Researcher: The target is the ribonuclease P protein component from the Patescibacteria group.

Target sequence: MLPKMHRLKSSRDFNKVFKGGKTADNLFLKIKFLKNRQNVTRFGFIIGIKFSKRAAIRNLIKRRLRAAASSLFKETKPGFDIVIWPKEAVKKETDYQALLIHLKGLLNKNDLLFI

Starting nanobody: QVQLVESGGGLVQPGGSLRLSCAASGFSISSSSILLLGWFRQAPGQGLEAVAAIQTGGGYTYYADSVKGRFTISRDNSKNTLYLQMNSLRAEDTAVYYCAAEDSDSYSYRRRFAYWGQGTLVTVSS

The two are predicted to dock like this:
Amino acid sequence: MLPKMHRLKSSRDFNKVFKGGKTADNLFLKIKFLKNRQNVTRFGFIIGIKFSKRAAIRNLIKRRLRAAASSLFKETKPGFDIVIWPKEAVKKETDYQALLIHLKGLLNKNDLLFI
Amino acid sequence: QVQLVESGGGLVQPGGSLRLSCAASGFSISSSSILLLGWFRQAPGQGLEAVAAIQTGGGYTYYADSVKGRFTISRDNSKNTLYLQMNSLRAEDTAVYYCAAEDSDSYSYRRRFAYWGQGTLVTVSS
């Protein structure tokens, strides 16, 4: 489970990332990330109606993305706010392990893993 | 005047233990502006290898596969000191060991640790 100190919650903090963050993506995921001047990295997730009109699918993918971030936060560079979106290649059949691989790859490619 | 000074190196037999210390001055290792503390090593004729690191904001640690289970990184904020406990030492652990720190002001998307000590030699030999 992703600890509370690693969760991005307020709309103000999301908006800072949207306005000033760097963007990166692969086929499956998009991230936007911004230095937060704190000593921990926080994760936020955006899974909206444009991704799926079905709430059950949105909740399922959100749960799997949170689990992937929960597996990675100890390896992620501190001091960033990172917002994650699934792209249309992500389906309800896209399991946790697939999302973990794609998220870790995207973090690594953007120098967001701390070693 | 940021300074990191390593100590505790020396000659030790295989299977032995050493504890390295890294005394920091000019900044507090407990400051919220310090993001990362780490140990690196360089064997003769080799490149620099990350050995262990700690994220200060949650105490999460990294260990190289070659040292996992044998080495422990820790810190004592009251003494402003980073430690590396090295157990079950092997000949391939012979290297100069450096401590390093990264703060939020020098932190970049591409740069690694901005501050380095001068190193302490560890020799593991019969």
């Amino acid at each position: 489970m992703l600890p509370k100190m690693h969760r991005l919650k307020s709309s103000r903090d999301f908006n800072k990332v949207f306005k000033g963050g760097k963007t990166a993506d692969n086929l499956f995921l998009k991230i936007k990330f911004l230095k937060n001047r704190q000593n921990v990295t926080r994760f936020g997730f955006i899974i909206g109606i444009k991704f799926s009109k079905r709430a059950a699918i949105r909740n399922l993918i959100k749960r799997r993305l949170r689990a992937a971030a929960s597996s990675l936060f100890k390896e992620t560079k501190p001091g960033f706010d990172i917002v994650i979106w699934p792209k249309e290649a992500v389906k309800k059949e896209t399991d946790y392990q697939a999302l973990l691989i794609h998220l870790k790859g995207l973090l690594n490619k953007n120098d967001l893993l701390f070693i | 005047q940021v300074q990191l000074v390593e100590s505790g190196g020396g000659l030790v037999q295989p299977g032995g233990s050493l504890r390295l210390s890294c005394a920091a001055s000019g900044f507090s290792i407990s400051s919220s502006s310090i993001l990362l503390l780490g140990w690196f090593r360089q064997a003769p004729g080799q490149g620099l290898e990350a050995v262990a690191a700690i994220q200060t904001g949650g105490g999460y640690t990294y260990y190289a596969d070659s040292v996992k289970g044998r080495f422990t990184i820790s810190r004592d904020n009251s003494k402003n000191t980073l430690y590396l406990q090295m157990n079950s030492l092997r000949a391939e652990d012979t290297a100069v060991y450096y401590c390093a720190a990264e703060d939020s002001d020098s932190y970049s998307y591409r740069r690694r640790f901005a501050y380095w000590g001068q190193g302490t030699l560890v020799t593991v030999s019969s």

Modeller: All structures and outcomes here are computed, and none is measured by experiment.

Researcher: Numbering each chain sequentially, how does the nanobody fare with Gln55Arg in CDR2 and Tyr109Trp in CDR3?

Modeller: Computed binding goes down, so the start remains the working design. Gln55 hydrogen-bonds to the target's backbone at Lys74 and Thr76, while Tyr109 lies against its Lys22, Phe33 and Phe80. Larger side chains may fit poorly, but the variant has no reliable pose and neither change can be singled out.

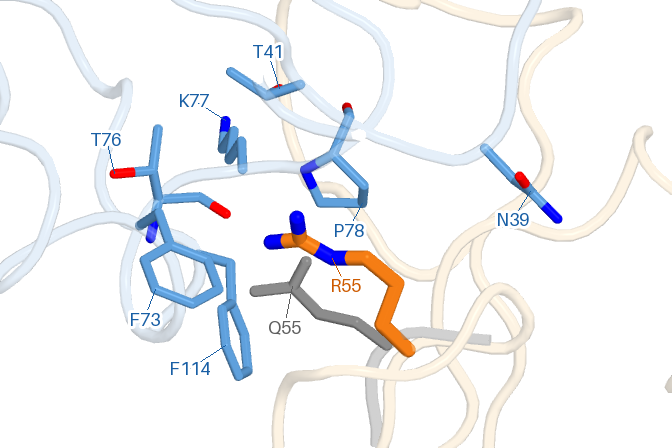
Gln55Arg overlaid on the earlier pose near target Thr76, Pro78 and Phe114, with the old side chain gray, the new orange and the target blue. The close-ups each come from a single predicted structure, whose polar contacts are dashed; a bond that most other predictions lack is treated as absent in the text.

Researcher: What about Tyr62Phe in CDR2 with Ser104Phe in CDR3?

Modeller: That is a predicted loss. Tyr62 rests on target Phe114 and Ile115, and Ser104 only grazes target Arg37. One change removes a hydroxyl and the other adds a ring, but the new contacts are too uncertain to show which matters.

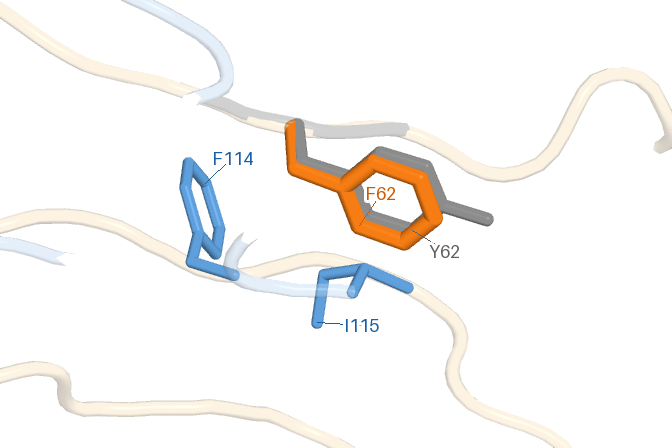
Tyr62Phe overlaid on the earlier pose beside target Phe114 and Ile115.

Researcher: And Glu102Met in CDR3?

Modeller: Computed binding goes up, and this becomes the working design. Glutamate has no lasting contact, whereas methionine lies against target Lys77 and Pro78. Its flexible, nonpolar chain probably suits the proline ring and the lysine's hydrocarbon stem. The binder's Leu35 also reaches Pro78, while its Gln55 loses some packing and trades a backbone hydrogen bond from target Thr76 to Phe73.

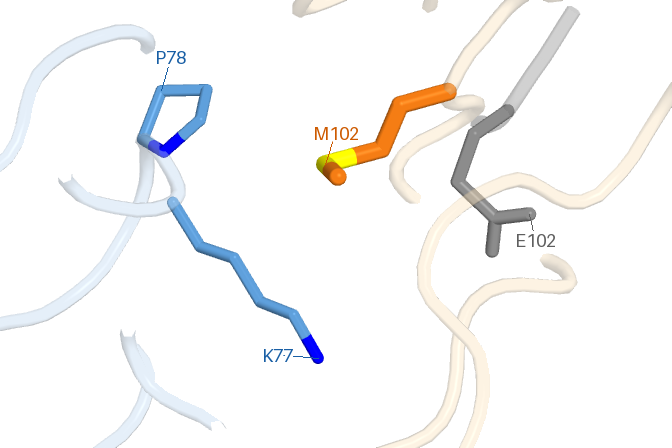
Glu102Met with target Lys77 and Pro78.

Researcher: What does Tyr107Trp do in the same loop?

Modeller: Computed binding is about level, so tyrosine stays. Both rings contact target Lys35 and Phe80. Tryptophan adds packing against target Lys77 but gives up the hydrogen bond to the Pro78 backbone, and these may offset each other.

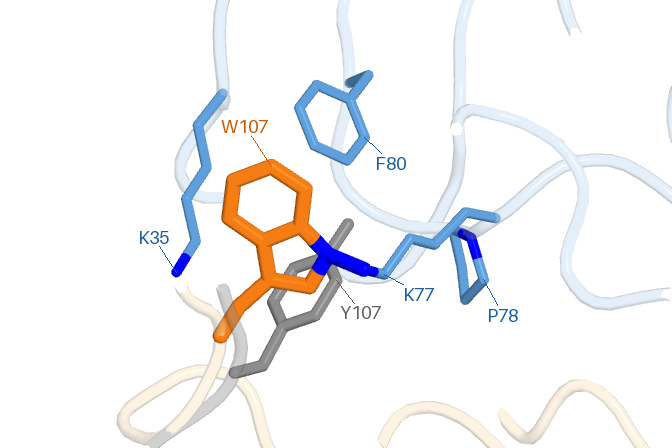
Tyr107Trp among target Lys35, Lys77, Pro78 and Phe80.

Researcher: How about Gly57Trp in CDR2 with Ser108Trp in CDR3?

Modeller: The predicted loss is large. Gly57 just brushes target Met5, Asn39 and Val40, as Ser108 does target Lys77. There may be too little room for two indole rings, though the variant cannot be placed with confidence.

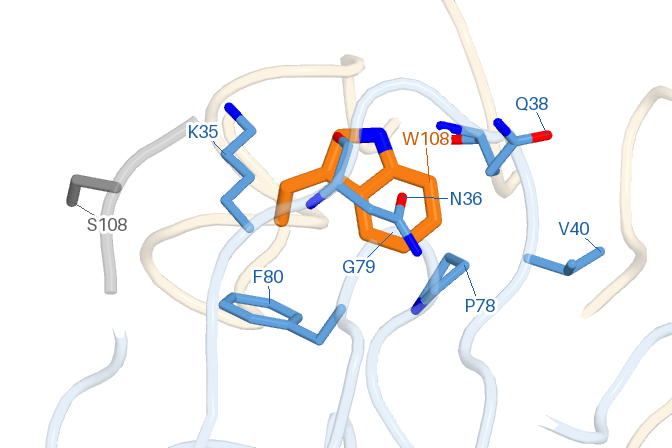
Ser108Trp overlaid on the earlier pose near target Lys35, Pro78 and Phe80.

Researcher: And Tyr107Ala?

Modeller: It brings a predicted gain and joins the working design. Tyrosine's packing against target Lys35 and Phe80 disappears, along with its hydrogen bond to Pro78, and alanine makes no stable contact. The contacts do not explain the gain, but the ring appears dispensable.

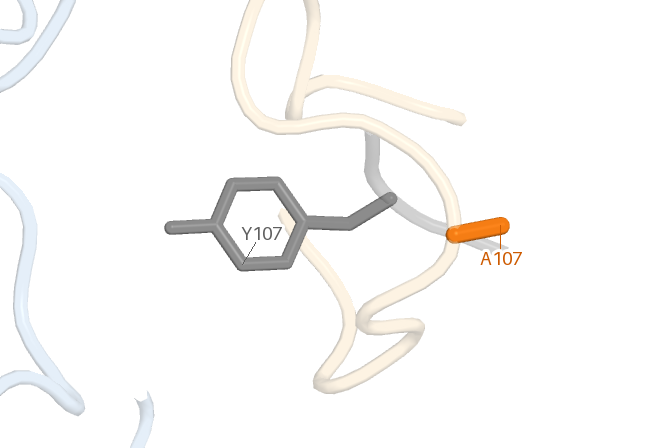
Tyr107Ala, with the old binder overlaid on the new pose.

Researcher: What happens with Leu35Val and Leu36Ala in CDR1?

Modeller: Computed binding rises, and both are carried forward. Val35 keeps leucine's contacts with target Asn39 and Pro78, while Ala36 keeps target Phe114 but loses Pro78. The binder's Gln55 now bonds to the target backbone at Lys74 and Thr76 instead of Phe73. Smaller side chains may let it settle differently, though neither change can be credited alone.

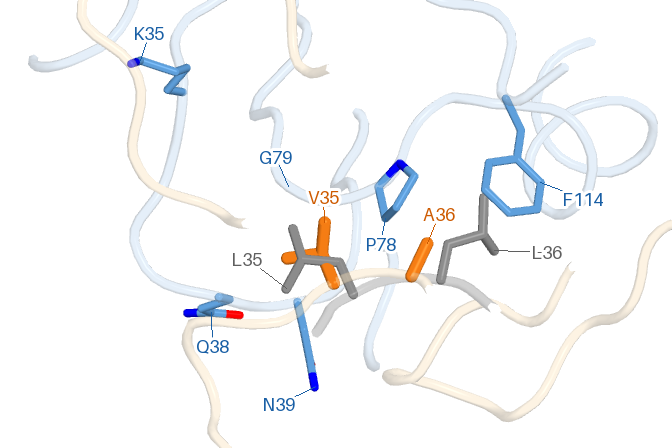
Leu35Val and Leu36Ala near target Asn39, Pro78 and Phe114.

Researcher: What does Ser104Phe do by itself?

Modeller: Computed binding falls sharply. Serine has no persistent target contact here, and the variant has no dependable pose, so contacts offer no explanation. The ring might disturb the CDR3 loop, and it may also contribute to the loss seen alongside Tyr62Phe.

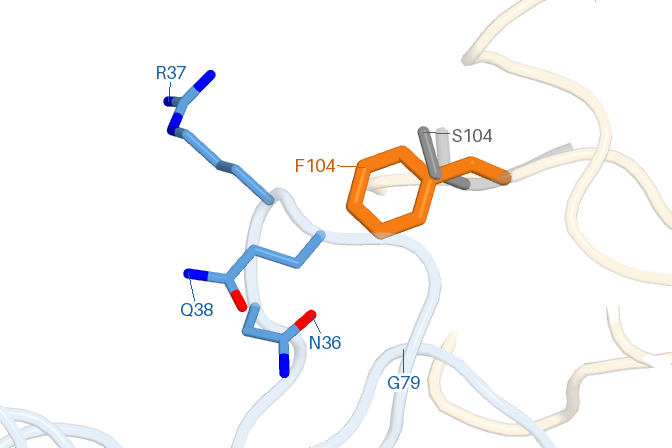
Ser104Phe near target Asn36, Arg37, Gln38 and Gly79.

Researcher: And Ser32Asn in CDR1 with Tyr60Trp in CDR2?

Modeller: This pair gives a large predicted loss. Ser32 only skims target Asn39, but Tyr60 sits against target His6, Phe73 and Lys74 and hydrogen-bonds to that histidine. Tryptophan is wider and lacks the hydroxyl, which could spoil the fit. With two changes and no trustworthy pose, that remains an inference.

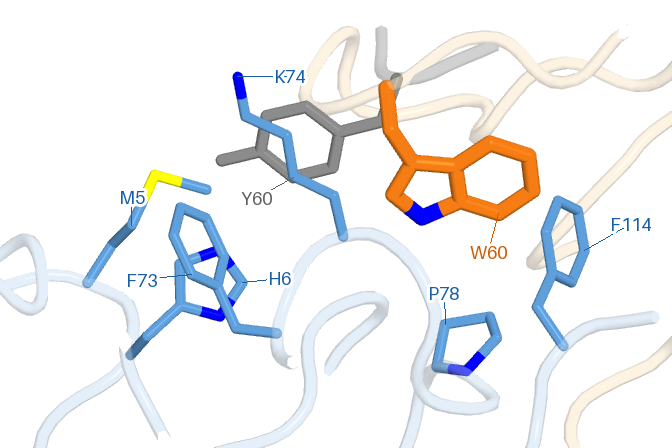
Tyr60Trp overlaid on the earlier pose near target His6, Phe73 and Lys74.

Researcher: How does Gln55Trp compare?

Modeller: Computed binding drops steeply. Glutamine bonds to the target backbone at Lys74 and Thr76 while touching Pro78 and Phe114, and with tryptophan no clear pose emerges. A slim, neutral amide probably suits this spot, which also fits the loss in the variant carrying Arg55.

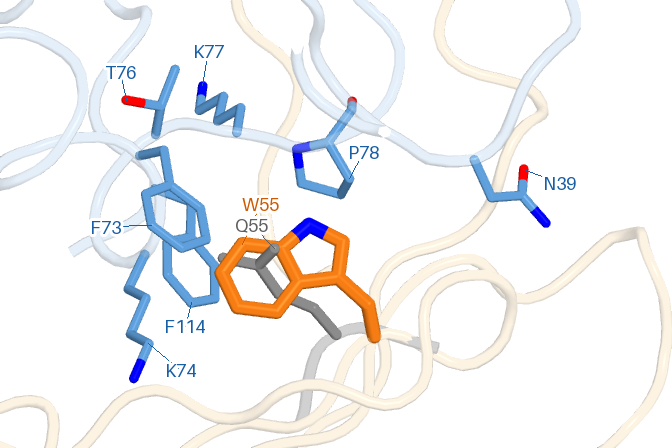
Gln55Trp with target Lys74, Thr76, Pro78 and Phe114.

Researcher: What about Gly57Phe?

Modeller: It causes a large predicted loss. Phenylalanine presses against target Met5, Asn39 and Val40, which glycine hardly reaches, but the binder's Arg111 loses its hydrogen bond to the backbone of target Gly79. The ring may nudge the binder out of place, as might the earlier Trp57.

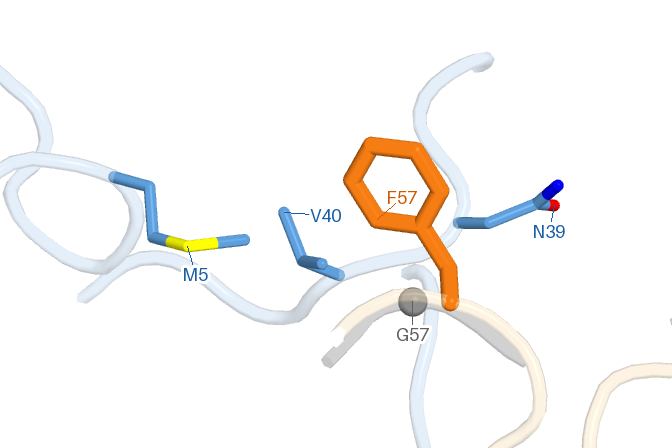
Gly57Phe beside target Met5, Asn39 and Val40.

Researcher: And Ala53Asp with Ile54Glu in CDR2?

Modeller: Computed binding goes far down. Ala53 lies against target Phe114, and Ile54 makes glancing contact with it. The new side chains cannot be placed reliably, but burying negative charge beside a nonpolar ring is likely to be costly.

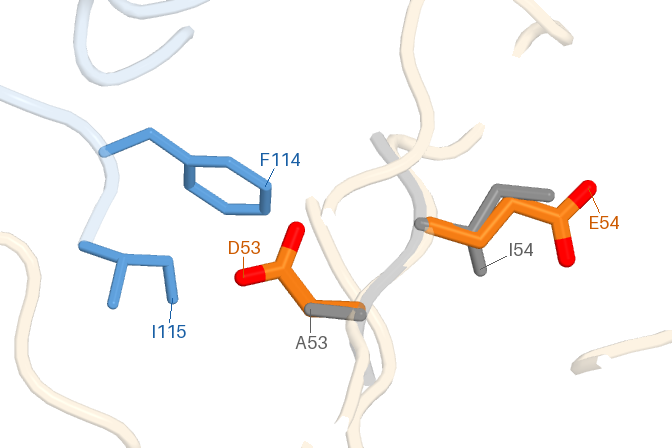
Ala53Asp and Ile54Glu overlaid on the earlier pose near target Phe114 and Ile115.

Researcher: What comes of Tyr60Pro together with Arg111Lys in CDR3?

Modeller: The result is a heavy predicted loss. Tyr60 engages target His6, Phe73 and Lys74, while Arg111 hydrogen-bonds to the target backbone at Asn36, Pro78 and Gly79. Proline lacks the aromatic ring, and lysine cannot spread hydrogen bonds as arginine does. Either could matter, and the variant's pose is unresolved.

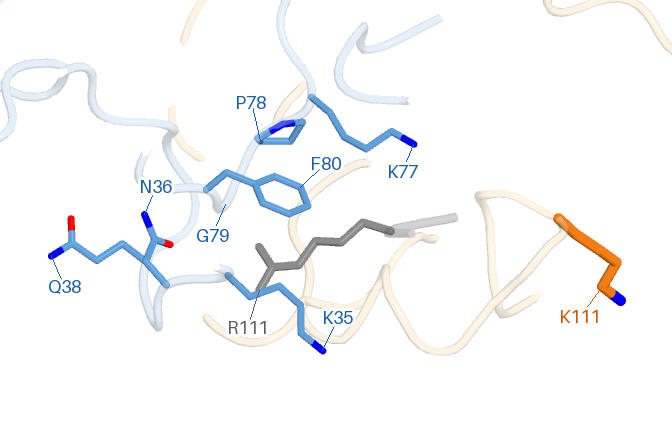
Arg111Lys overlaid on the earlier pose near target Asn36, Pro78 and Gly79.

Researcher: How do Ser32Thr and Ser108Asn fare?

Modeller: Computed binding is essentially unchanged, and neither is kept. Threonine, like serine, only brushes target Asn39. The backbone hydrogen bond from position 108 to target Lys35 is lost, but the binder's Asp105 forms one instead, perhaps compensating.

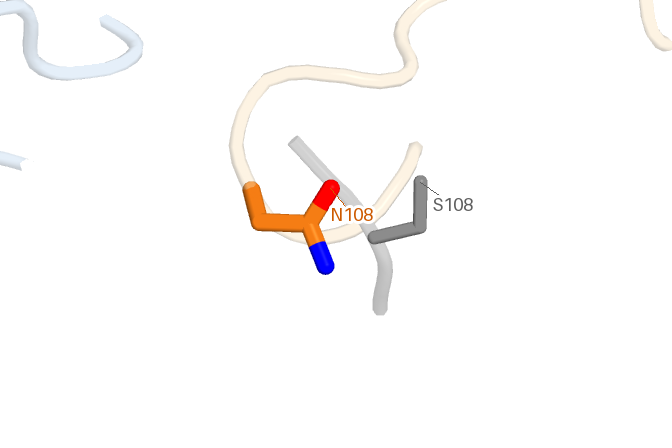
Ser108Asn in close-up.

Researcher: And Val35Leu with Gly57Val?

Modeller: There is a predicted gain, and both enter the working design. Leu35 contacts target Asn39 and Pro78 just as valine does, and Val57 rests on target Val40, which glycine only grazes. The backbone of binder Ser32 gains a hydrogen bond to Asn39, while binder Arg111 loses one to Pro78. Valine may fill space at 57 without a ring's bulk, though its effect is not isolated.

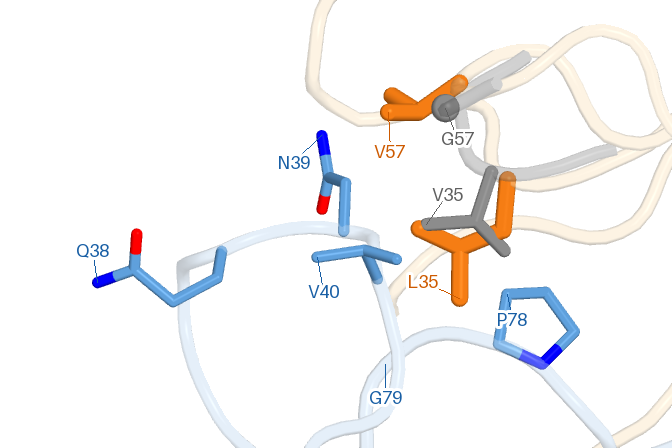
Val35Leu and Gly57Val near target Asn39, Val40 and Pro78.

Researcher: Which variant ranks highest overall?

Modeller: That one does, with a confidently modelled interface and computed binding far above the start. It carries Leu36Ala, Gly57Val, Glu102Met and Tyr107Ala.

Final sequence: QVQLVESGGGLVQPGGSLRLSCAASGFSISSSSILALGWFRQAPGQGLEAVAAIQTVGGYTYYADSVKGRFTISRDNSKNTLYLQMNSLRAEDTAVYYCAAMDSDSASYRRRFAYWGQGTLVTVSS

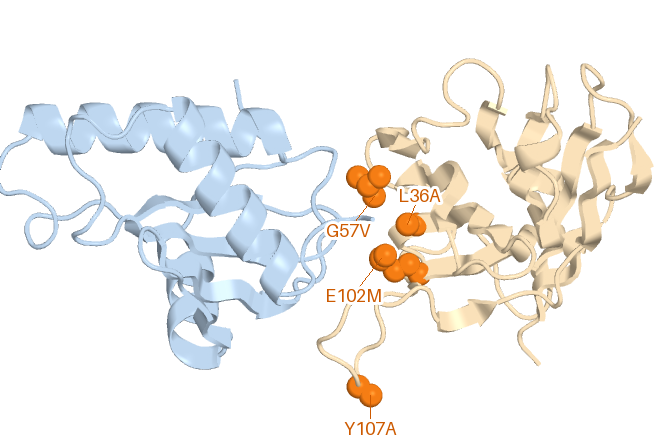
The final complex, with the target pale blue, the binder pale orange and side chains that differ from the start as orange spheres.

Researcher: So what does this target want from a binder?

Modeller: The predictions favor nonpolar contact around the target's Pro78, Phe114 and Ile115, supplied by the binder's Leu35, Tyr62, Met102 and alanines at 36, 50 and 53. Val57 covers target Val40, and the ring of Tyr109 meets target Lys22 and Phe33.

They also favor keeping Gln55 for the target backbone, Tyr60 for its His6 and Arg111 beside its Lys77, although the latter two are changed only in pairs. The binder's backbone adds hydrogen bonds from position 32 to target Asn39, and from 105 and 108 to target Lys35. Alanine is preferred to a ring at 107.

The predictions argue against bulky aromatics at 55, 57 and 104, and against paired acids at 53 and 54. As Phe57 and Ala107 show, more contact at one position need not mean stronger predicted binding.